# Shaping an antibody against an SRPBCC family protein

The target is an SRPBCC family protein from Bacteroidota: MTEIKSNKSCITMPISEVYAYLSVPANYEVLMPSTVRSFIATDDSATLDIQGLGSVVLAITERNEPTNIVMLPQNKVPFKFDLQWHLKSLSENETEVQAVINAELNFMMKMMAEKLLTDFLNVQVHKLSGHLK

The starting antibody Fv, numbered sequentially along each chain: VH: EVQLQESGPSLVKPSQTLSLTCSVTGDSITDDQWSWIRKFPGNKLEYMGYIGPFGSTYYHPSLKSRISITRDTSKNQHYLQLSSVTTEDTATYYCANHRFTYWGEGTLVTVSA VL: DIVLTQSPATLSVTPGDSVSLSCRASQSVSSQLHWYQQKSHESPRLLIKYASFRASGIPSRFSGSGSGTDFTLSINSVETEDFGMYFCQQRRSRSYTFGGGTKLEIK

A model of the two together, with the target as the first chain:
């Protein structure tokens, strides 16, 4: 299992507010990098069409308020993975966020995909910080 | 800072199409979701729908057969079209960003013969 | 659609009074409930995000509470600039809905 982490970022906002924002799949549309060609959300899932990877349906399967959200693919994907958001309160109005993908990647997939997945996560964290500031 | 301004005709005849423009400054319309909301006489607010950063749309089911939201990214504008209007469509129409932190000033559209 | 019921429809008060406005959802919206103020001839103004967080620039006399189906907006010591309409909005479902509003007026 390969762990792929975004940069950590600090948002000047209470942890419960950041959590509430991230607990709604539709809110992720504005966080997507340009490699995502389309985005469709339900109340609990998002369907992403990712250039180079195809279609992924991600559903929120765990809501561990206020610190953790876990998403799992609901369709057939090239490798098993989850995508998680981790939130940590630094103070009353400061929240640290980090996105993490845990993936079953063989050596060749790891060599090819790790940078791309890291960049995918970093764009989302960057856009989240700018959007919520 | 983001500013939104609605524009279009203030009077529309029944059975015609209502067409409004939302002009956005201070942000690119490709960076957010942009919504239309209307307020009826009697102070009732109705959410109409949005257009997203990738051009996809969501429409409230009650309007789905009559509404169209489009955009022109080169002009940084998005547009509302509501077809087959009746006097029940008389309202003040607002555009807003997705988080509803920025609203346009609103424009009153009267549907009358 | 998720129906939001606001009560009372009108609240007549004297400046300095403290008041509470109710919003009840027809099904749970978790904490995806937001409050807006709209004064005469103005656009709506976001007051409270996610049930309990004041939006930027909102005075501390405004507060929100609740989760699930029952929500309250409280105004401690109403000021003359606070008179107007107050709306709740849910964003749990993409079919966002607003409450019918509460008019806060001078007695």
């Amino acid at each position: 299992m390969t762990e792929i982490k975004s940069n950590k970022s600090c948002i000047t906002m209470p942890i419960s507010e950041v959590y509430a924002y991230l607990s709604v799949p539709a809110n992720y549309e504005v966080l997507m990098p340009s490699t995502v060609r389309s985005f469709i959300a339900t109340d609990d899932s998002a369907t992403l069409d990712i250039q180079g990877l195809g279609s992924v349906v991600l559903a929120i399967t765990e809501r561990n308020e206020p610190t953790n959200i876990v998403m799992l693919p609901q369709n057939k994907v090239p490798f098993k993975f989850d995508l998680q958001w981790h939130l940590k309160s630094l103070s009353e109005n400061e929240t640290e966020v980090q996105a993490v993908i845990n993936a079953e990647l063989n050596f060749m997939m790891k060599m090819m995909a790790e940078k791309l997945l890291t960049d995918f996560l970093n764009v989302q964290v960057h856009k989240l910080s700018g959007h919520l500031k | 800072e983001v500013q939104l301004q609605e524009s279009g005709p203030s009077l529309v005849k029944p059975s015609q199409t209502l067409s409004l423009t939302c002009s956005v400054t201070g942000d690119s319309i490709t960076d957010d979701q942009w919504s239309w909301i209307r307020k009826f006489p009697g102070n009732k607010l109705e959410y109409m729908g949005y257009i997203g950063p990738f051009g996809s749309t969501y429409y409230h089911p009650s309007l789905k057969s009559r509404i169209s939201i489009t955009r022109d990214t080169s002009k940084n504008q998005h547009y509302l079209q509501l077809s087959s209007v009746t006097t029940e469509d008389t309202a003040t129409y607002y555009c807003a960003n997705h988080r509803f932190t920025y609203w346009g000033e609103g424009t009153l559209v009267t549907v009358s013969a | 659609d998720i129906v939001l019921t606001q009560s009372p429809a009108t609240l007549s008060v004297t400046p300095g009074d403290s008041v509470s406005l109710s919003c009840r959802a027809s099904q749970s919206v978790s904490s995806q409930l937001h409050w807006y103020q709209q004064k005469s001839h103005e656009s709506p103004r976001l007051l409270i995000k996610y049930a309990s967080f004041r939006a930027s620039g909102i005075p501390s006399r405004f507060s929100g509470s609740g989760s699930g189906t029952d929500f309250t907006l409280s105004i401690n010591s109403v000021e003359t600039e606070d008179f107007g309409m107050y709306f709740c909005q849910q964003r749990r479902s993409r079919s966002y809905t607003f409450g019918g509003g509460t008019k806060l007026e001078i007695k």

Nothing here is measured in a laboratory; every structure and binding effect is a computational prediction.

## Around target Tyr21, Asn27 and Glu29

Does VH p.His98Tyr improve, impair or maintain binding? It is predicted to impair it, so the starting design remains the reference, the best design so far. In CDR-H3, His98 hydrogen-bonds to target Asn27. The tyrosine variant cannot be placed reliably on the target; perhaps its longer side chain cannot make that bond in the same space.

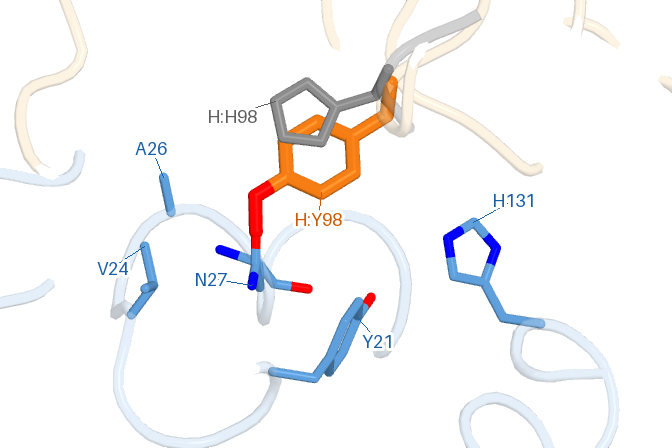
VH p.His98Tyr, with the old side chain in gray, the new one in orange, and target residues including Tyr21, Asn27 and His131 in blue. Dashes in these pictures mark polar contacts in a single prediction; only those that persist from model to model count as bonds in the text.

Is VL p.Tyr50His likely to gain or lose affinity? It is expected to lose a great deal. Tyr50, in CDR-L2, rests against the target's helical residues Glu17, Ala20 and Tyr21. Histidine leaves the binding mode uncertain, and its smaller, more polar ring may cover this surface poorly.

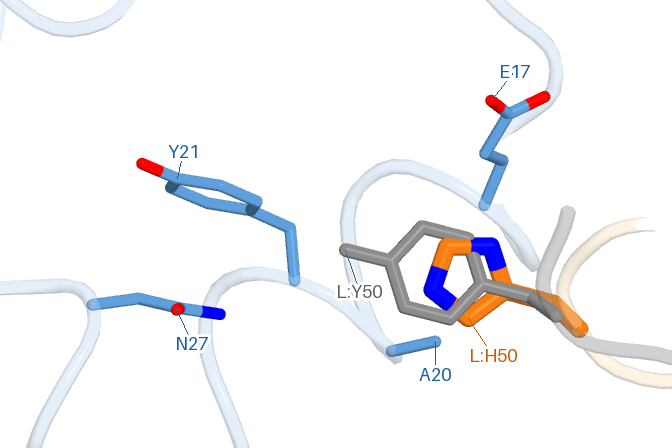
VL p.Tyr50His beside target Glu17, Ala20 and Tyr21.

What does VH p.Gly52Asn do to affinity? It sharply lowers predicted affinity. Gly52, in CDR-H2, only grazes target Glu29, yet asparagine yields no dependable complex. Glycine fits tight spaces and allows unusual backbone angles, either of which could matter here.

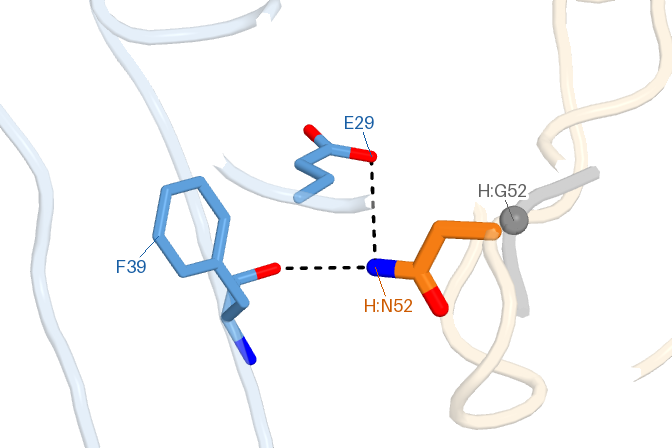
VH p.Gly52Asn near target Glu29 and Phe39.

Say we put VH p.Gln33Leu into the binder: gain, loss or no real change? A predicted gain, and this variant becomes the reference. Gln33, in CDR-H1, hydrogen-bonds to target Glu29, whereas leucine packs against it. Glutamate has a hydrocarbon stem beneath its charged tip, and covering that may be worth more than a hydrogen bond that water can also supply.

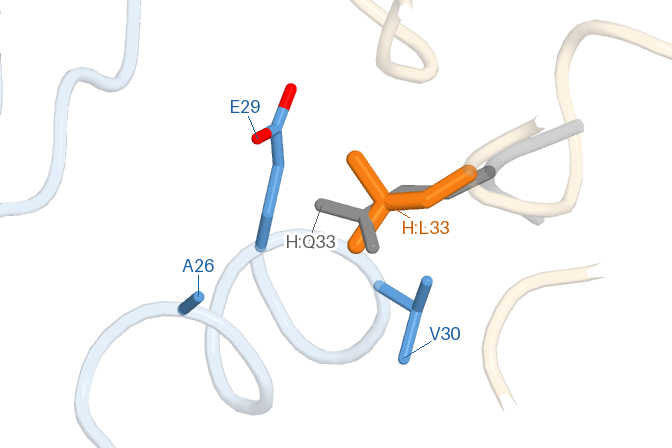
VH p.Gln33Leu with target Ala26, Glu29 and Val30.

Will VL p.Gln32Tyr + VL p.Tyr50Arg let the binder engage more strongly? No, the prediction is far weaker binding. In the reference, CDR-L1 Gln32 hydrogen-bonds to target Ser23 and the Ala20 backbone and leans on Val24, while VL Tyr50 covers the adjoining helix surface. No trustworthy arrangement emerges for the variant. Losing tyrosine may hurt again, but this trial cannot separate the replacements.

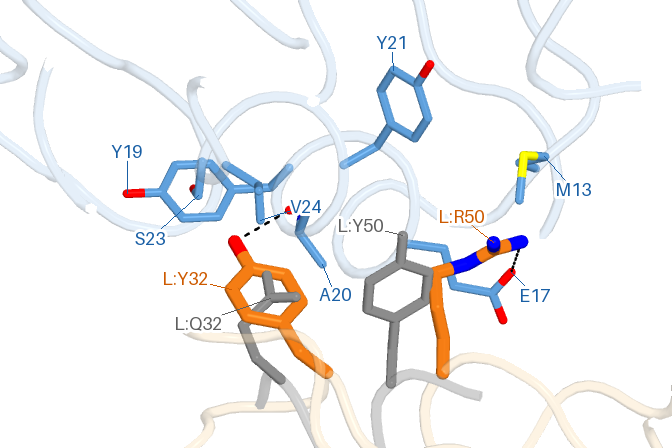
VL p.Gln32Tyr + VL p.Tyr50Arg around target Glu17, Ala20, Tyr21, Ser23 and Val24.

Is binding improved, impaired or maintained by VH p.Gly52Tyr? It is predicted to be badly impaired. Glycine's faint contact with target Glu29 again gives way to an uncertain complex. Since both a modest amide and a large ring fare badly, the position seems to need glycine's size or flexibility.

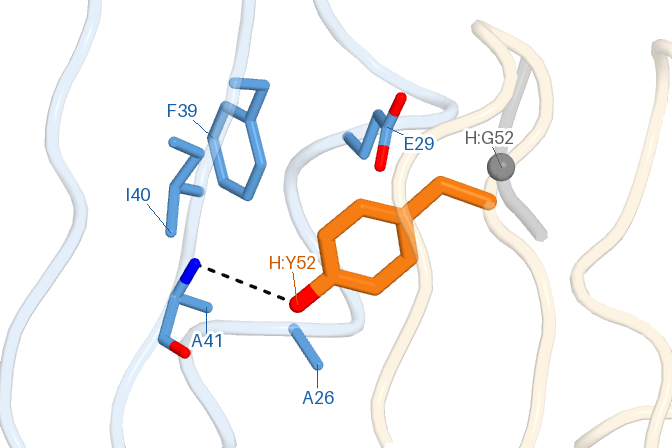
VH p.Gly52Tyr near target Glu29, Phe39 and Ile40.

## Beside target Val30 and along the Phe39 strand

Should VH p.Ser56Asp + VL p.Arg94Gln gain or lose affinity? The expected result is a large loss. VH Ser56, in CDR-H2, hydrogen-bonds to target Glu29 and the Phe39 backbone. VL Arg94, in CDR-L3, lies against target Ala26, Ala41 and Thr42, hydrogen-bonds to the Ala41 backbone, and bonds through its own backbone to Asp43. The variant has no reliable placement. Aspartate might repel target Glu29, though neither replacement is tested alone.

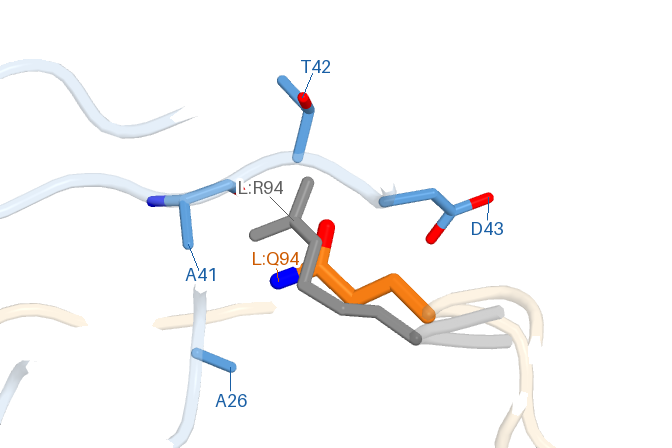
VL p.Arg94Gln overlaid on the earlier design's pose, with target Ala26, Ala41, Thr42 and Asp43.

How does VH p.Asp32Ala affect affinity? Computed affinity falls steeply. Asp32, in CDR-H1, merely brushes target Val30 and His131, and the alanine variant's position on the target is unresolved. Such light contacts do not explain the loss.

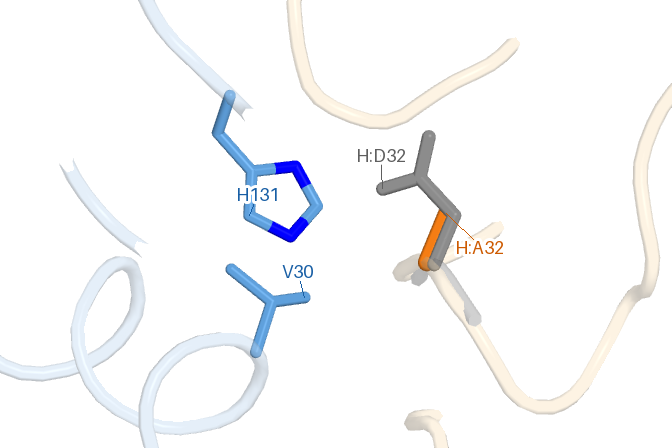
VH p.Asp32Ala near target Val30 and His131.

Suppose we introduce VH p.Pro53Ala + VL p.Tyr96Arg: gain, loss or no real change? A modelled gain, and both replacements enter the reference. In CDR-H2, Pro53 sits against target Glu29 and Val30. Alanine keeps the Glu29 packing, and the backbones of VH Ala53 and Phe54 now hydrogen-bond to that glutamate. Meanwhile, VH Ser56 loses its bond to target Glu29, and VH His98 loses packing against target Asn27.

Unlike proline, alanine has a backbone NH to offer a carboxylate, which could explain the gain. Neither residue at VL position 96, in CDR-L3, contacts the target consistently, but an indirect effect is possible, so the credit belongs to the pair.

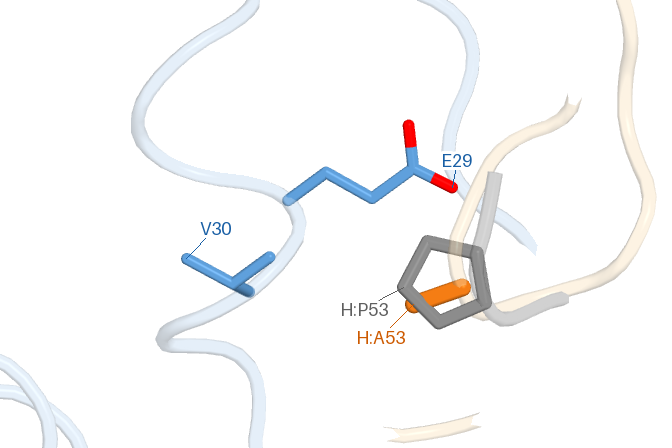
VH p.Pro53Ala beside target Glu29 and Val30.

Does VH p.Asp32Val give the binder a stronger hold? No, a much weaker one is predicted. Aspartate's glancing contacts with target Val30 and His131 give way to another unreliable complex. With alanine and valine both unfavorable, aspartate's charge or polarity may support the loop in ways the target contacts do not show.

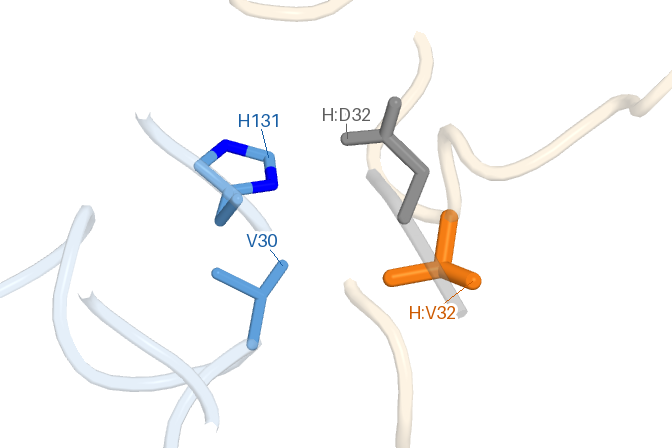
VH p.Asp32Val near target Val30 and His131.

Would VH p.Ser56Val improve, impair or maintain binding? It is predicted to maintain it, and the reference keeps serine. A hydrogen bond to the backbone of target Phe39 is exchanged for nonpolar contact with Ile40, apparently an even trade.

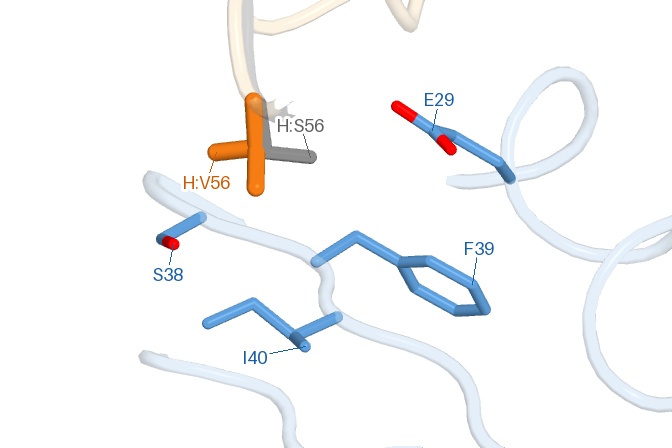
VH p.Ser56Val with target Glu29, Ser38, Phe39 and Ile40.

## The light chain at target Glu17 and the Asp43 loop

Is affinity likely to rise or fall with VL p.Lys49Tyr + VL p.Ser93Ala? It is expected to fall. Framework Lys49 forms a salt bridge with target Glu17; tyrosine offers a hydrogen bond and packing but no charge. In CDR-L3, Ser93 hydrogen-bonds to target Asp43, which alanine scarcely reaches. Each replacement gives up an interaction suited to an acidic residue, so either or both could be responsible.

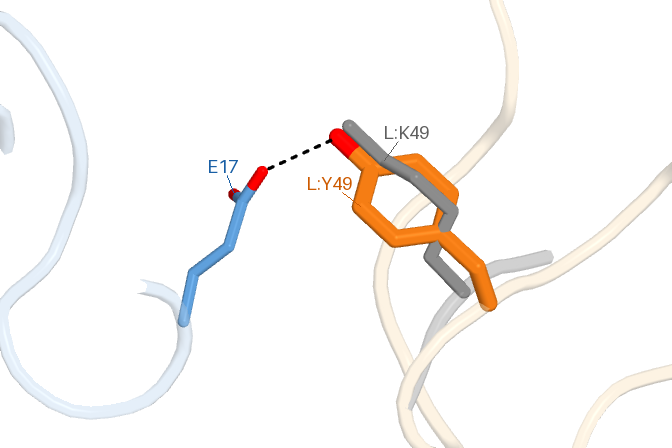
VL p.Lys49Tyr beside target Glu17.

What happens to affinity with VL p.Phe53Tyr? Computed affinity stays about the same, so phenylalanine remains. Either ring at this CDR-L2 position lies across target Pro14, Ser16 and Glu17, and the added hydroxyl seems to find no useful partner.

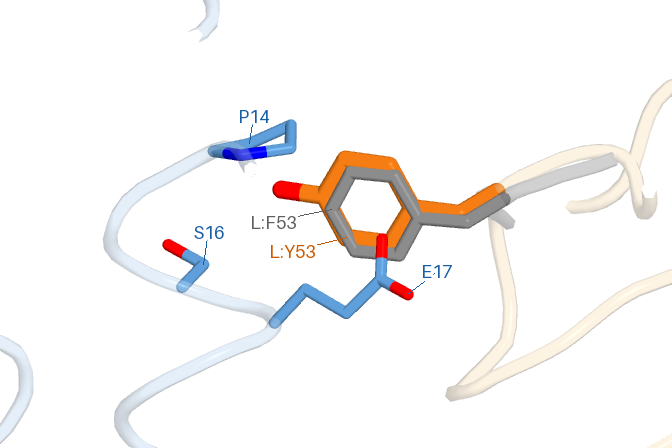
VL p.Phe53Tyr against target Pro14, Ser16 and Glu17.

If the binder carries VL p.Arg92Phe, is that a gain, a loss or no real change? A predicted loss. Arg92, in CDR-L3, forms a salt bridge with target Asp44 and a hydrogen bond to the Asp43 backbone, although it sits near the positive Arg63. Phenylalanine only skims target Asp43. Arginine's attractions appear to outweigh the nearby repulsion.

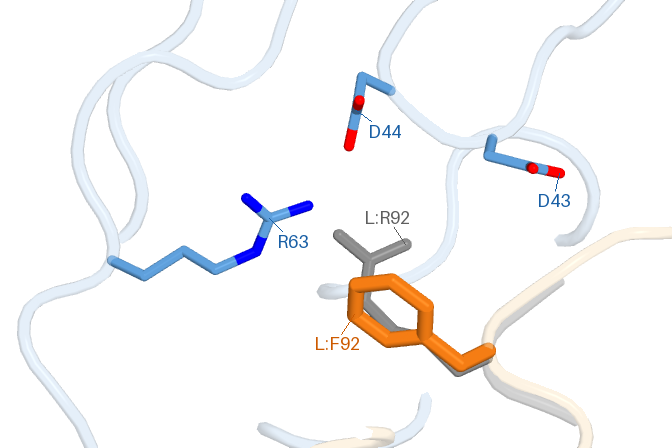
VL p.Arg92Phe with target Asp43, Asp44 and Arg63.

Will VL p.Arg94Leu let the binder engage more strongly? Yes, far more strongly in the prediction, and it joins the reference. Leucine gives up arginine's packing and hydrogen bond at target Ala41, but keeps the Thr42 contact and the bond from its own backbone to Asp43. The contacts alone do not explain the gain. A compact nonpolar side chain may cost less to immobilize and shield from water than a long, charged one.

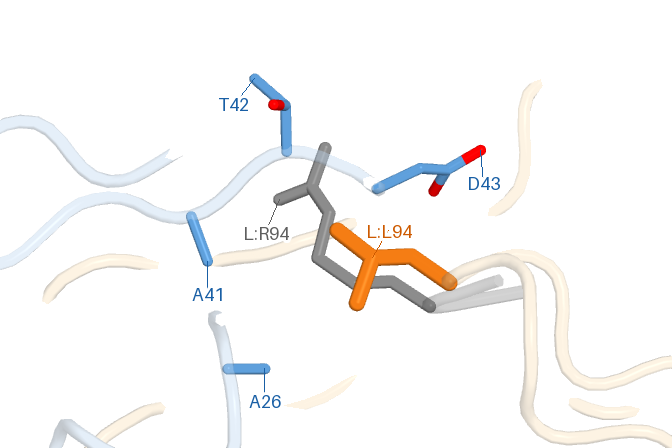
VL p.Arg94Leu with target Ala26, Ala41, Thr42 and Asp43.

## The heavy chain at target Met32 and His131

Does VH p.Phe54Arg improve, impair or maintain binding? It is expected to maintain it, leaving the reference unchanged. Phe54, in CDR-H2, nestles among target Glu29, Met32 and Val36 through Phe39. Arginine keeps the backbone bond to target Glu29, adds a salt bridge to it, touches Ser38, and hydrogen-bonds to the backbones of Glu29, Met32, Pro33 and Val36. However, much of the packing disappears, as does the bond from VH Ser56 to target Phe39. The gains and losses seem to cancel.

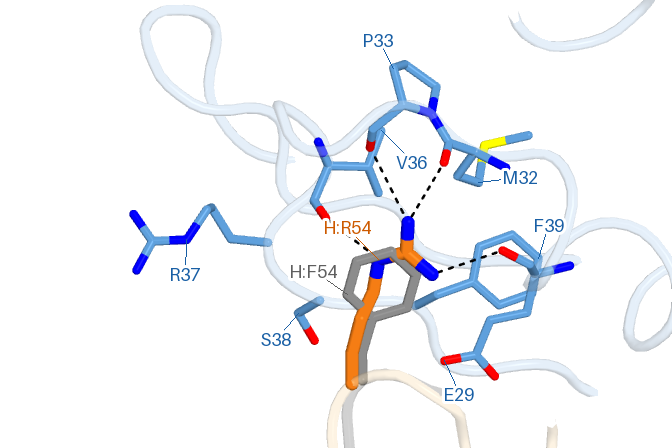
VH p.Phe54Arg among target Glu29, Met32, Pro33 and Val36 through Phe39.

Is VH p.Arg99Gly likely to gain or lose affinity? Neither: predicted affinity roughly holds, and the reference keeps arginine. Arg99, in CDR-H3, hydrogen-bonds to the backbone of target His131, while glycine makes no lasting contact. VL Arg92 also loses its bond to the target Asp43 backbone, suggesting that these bonds are dispensable or that something offsets them.

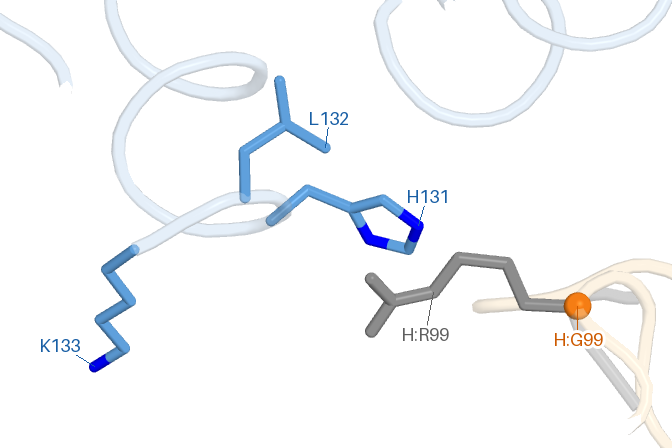
VH p.Arg99Gly near target His131, Leu132 and Lys133.

## The whole interface

The best design carries VH p.Gln33Leu + VH p.Pro53Ala + VL p.Arg94Leu + VL p.Tyr96Arg. Its interface is modelled with confidence, and it is predicted to bind far better than the starting design.

Its sequence: VH: EVQLQESGPSLVKPSQTLSLTCSVTGDSITDDLWSWIRKFPGNKLEYMGYIGAFGSTYYHPSLKSRISITRDTSKNQHYLQLSSVTTEDTATYYCANHRFTYWGEGTLVTVSA VL: DIVLTQSPATLSVTPGDSVSLSCRASQSVSSQLHWYQQKSHESPRLLIKYASFRASGIPSRFSGSGSGTDFTLSINSVETEDFGMYFCQQRRSLSRTFGGGTKLEIK

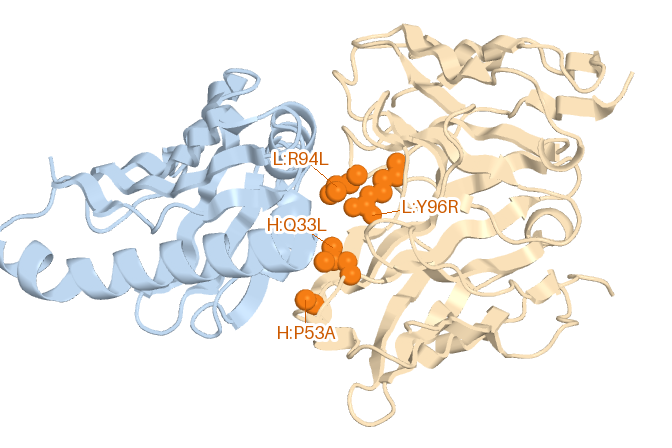
The whole final complex, with the target in pale blue, the binder in pale orange and side chains that differ from the start as orange spheres.

Around target Glu29, the predictions favor nonpolar packing from VH Leu33 and backbone hydrogen bonds from VH Ala53 and Phe54, with the alanine tested only alongside VL Arg96. On the helical surface from target Glu17 to Asn27, they favor aromatic VL Tyr50 and hydrogen-bonding VH His98 and, on evidence from paired replacements, positive VL Lys49 and polar VL Gln32. At the target's Thr42 to Asp44 loop, they favor positive VL Arg92, nonpolar VL Leu94 and possibly the hydroxyl of VL Ser93.

VH positions 54, 56 and 99 and VL position 53 tolerate the alternatives tried. The predictions argue against adding a side chain at VH Gly52, making VH Asp32 nonpolar, enlarging VH His98, or giving up VL Tyr50 or the charge of VL Arg92.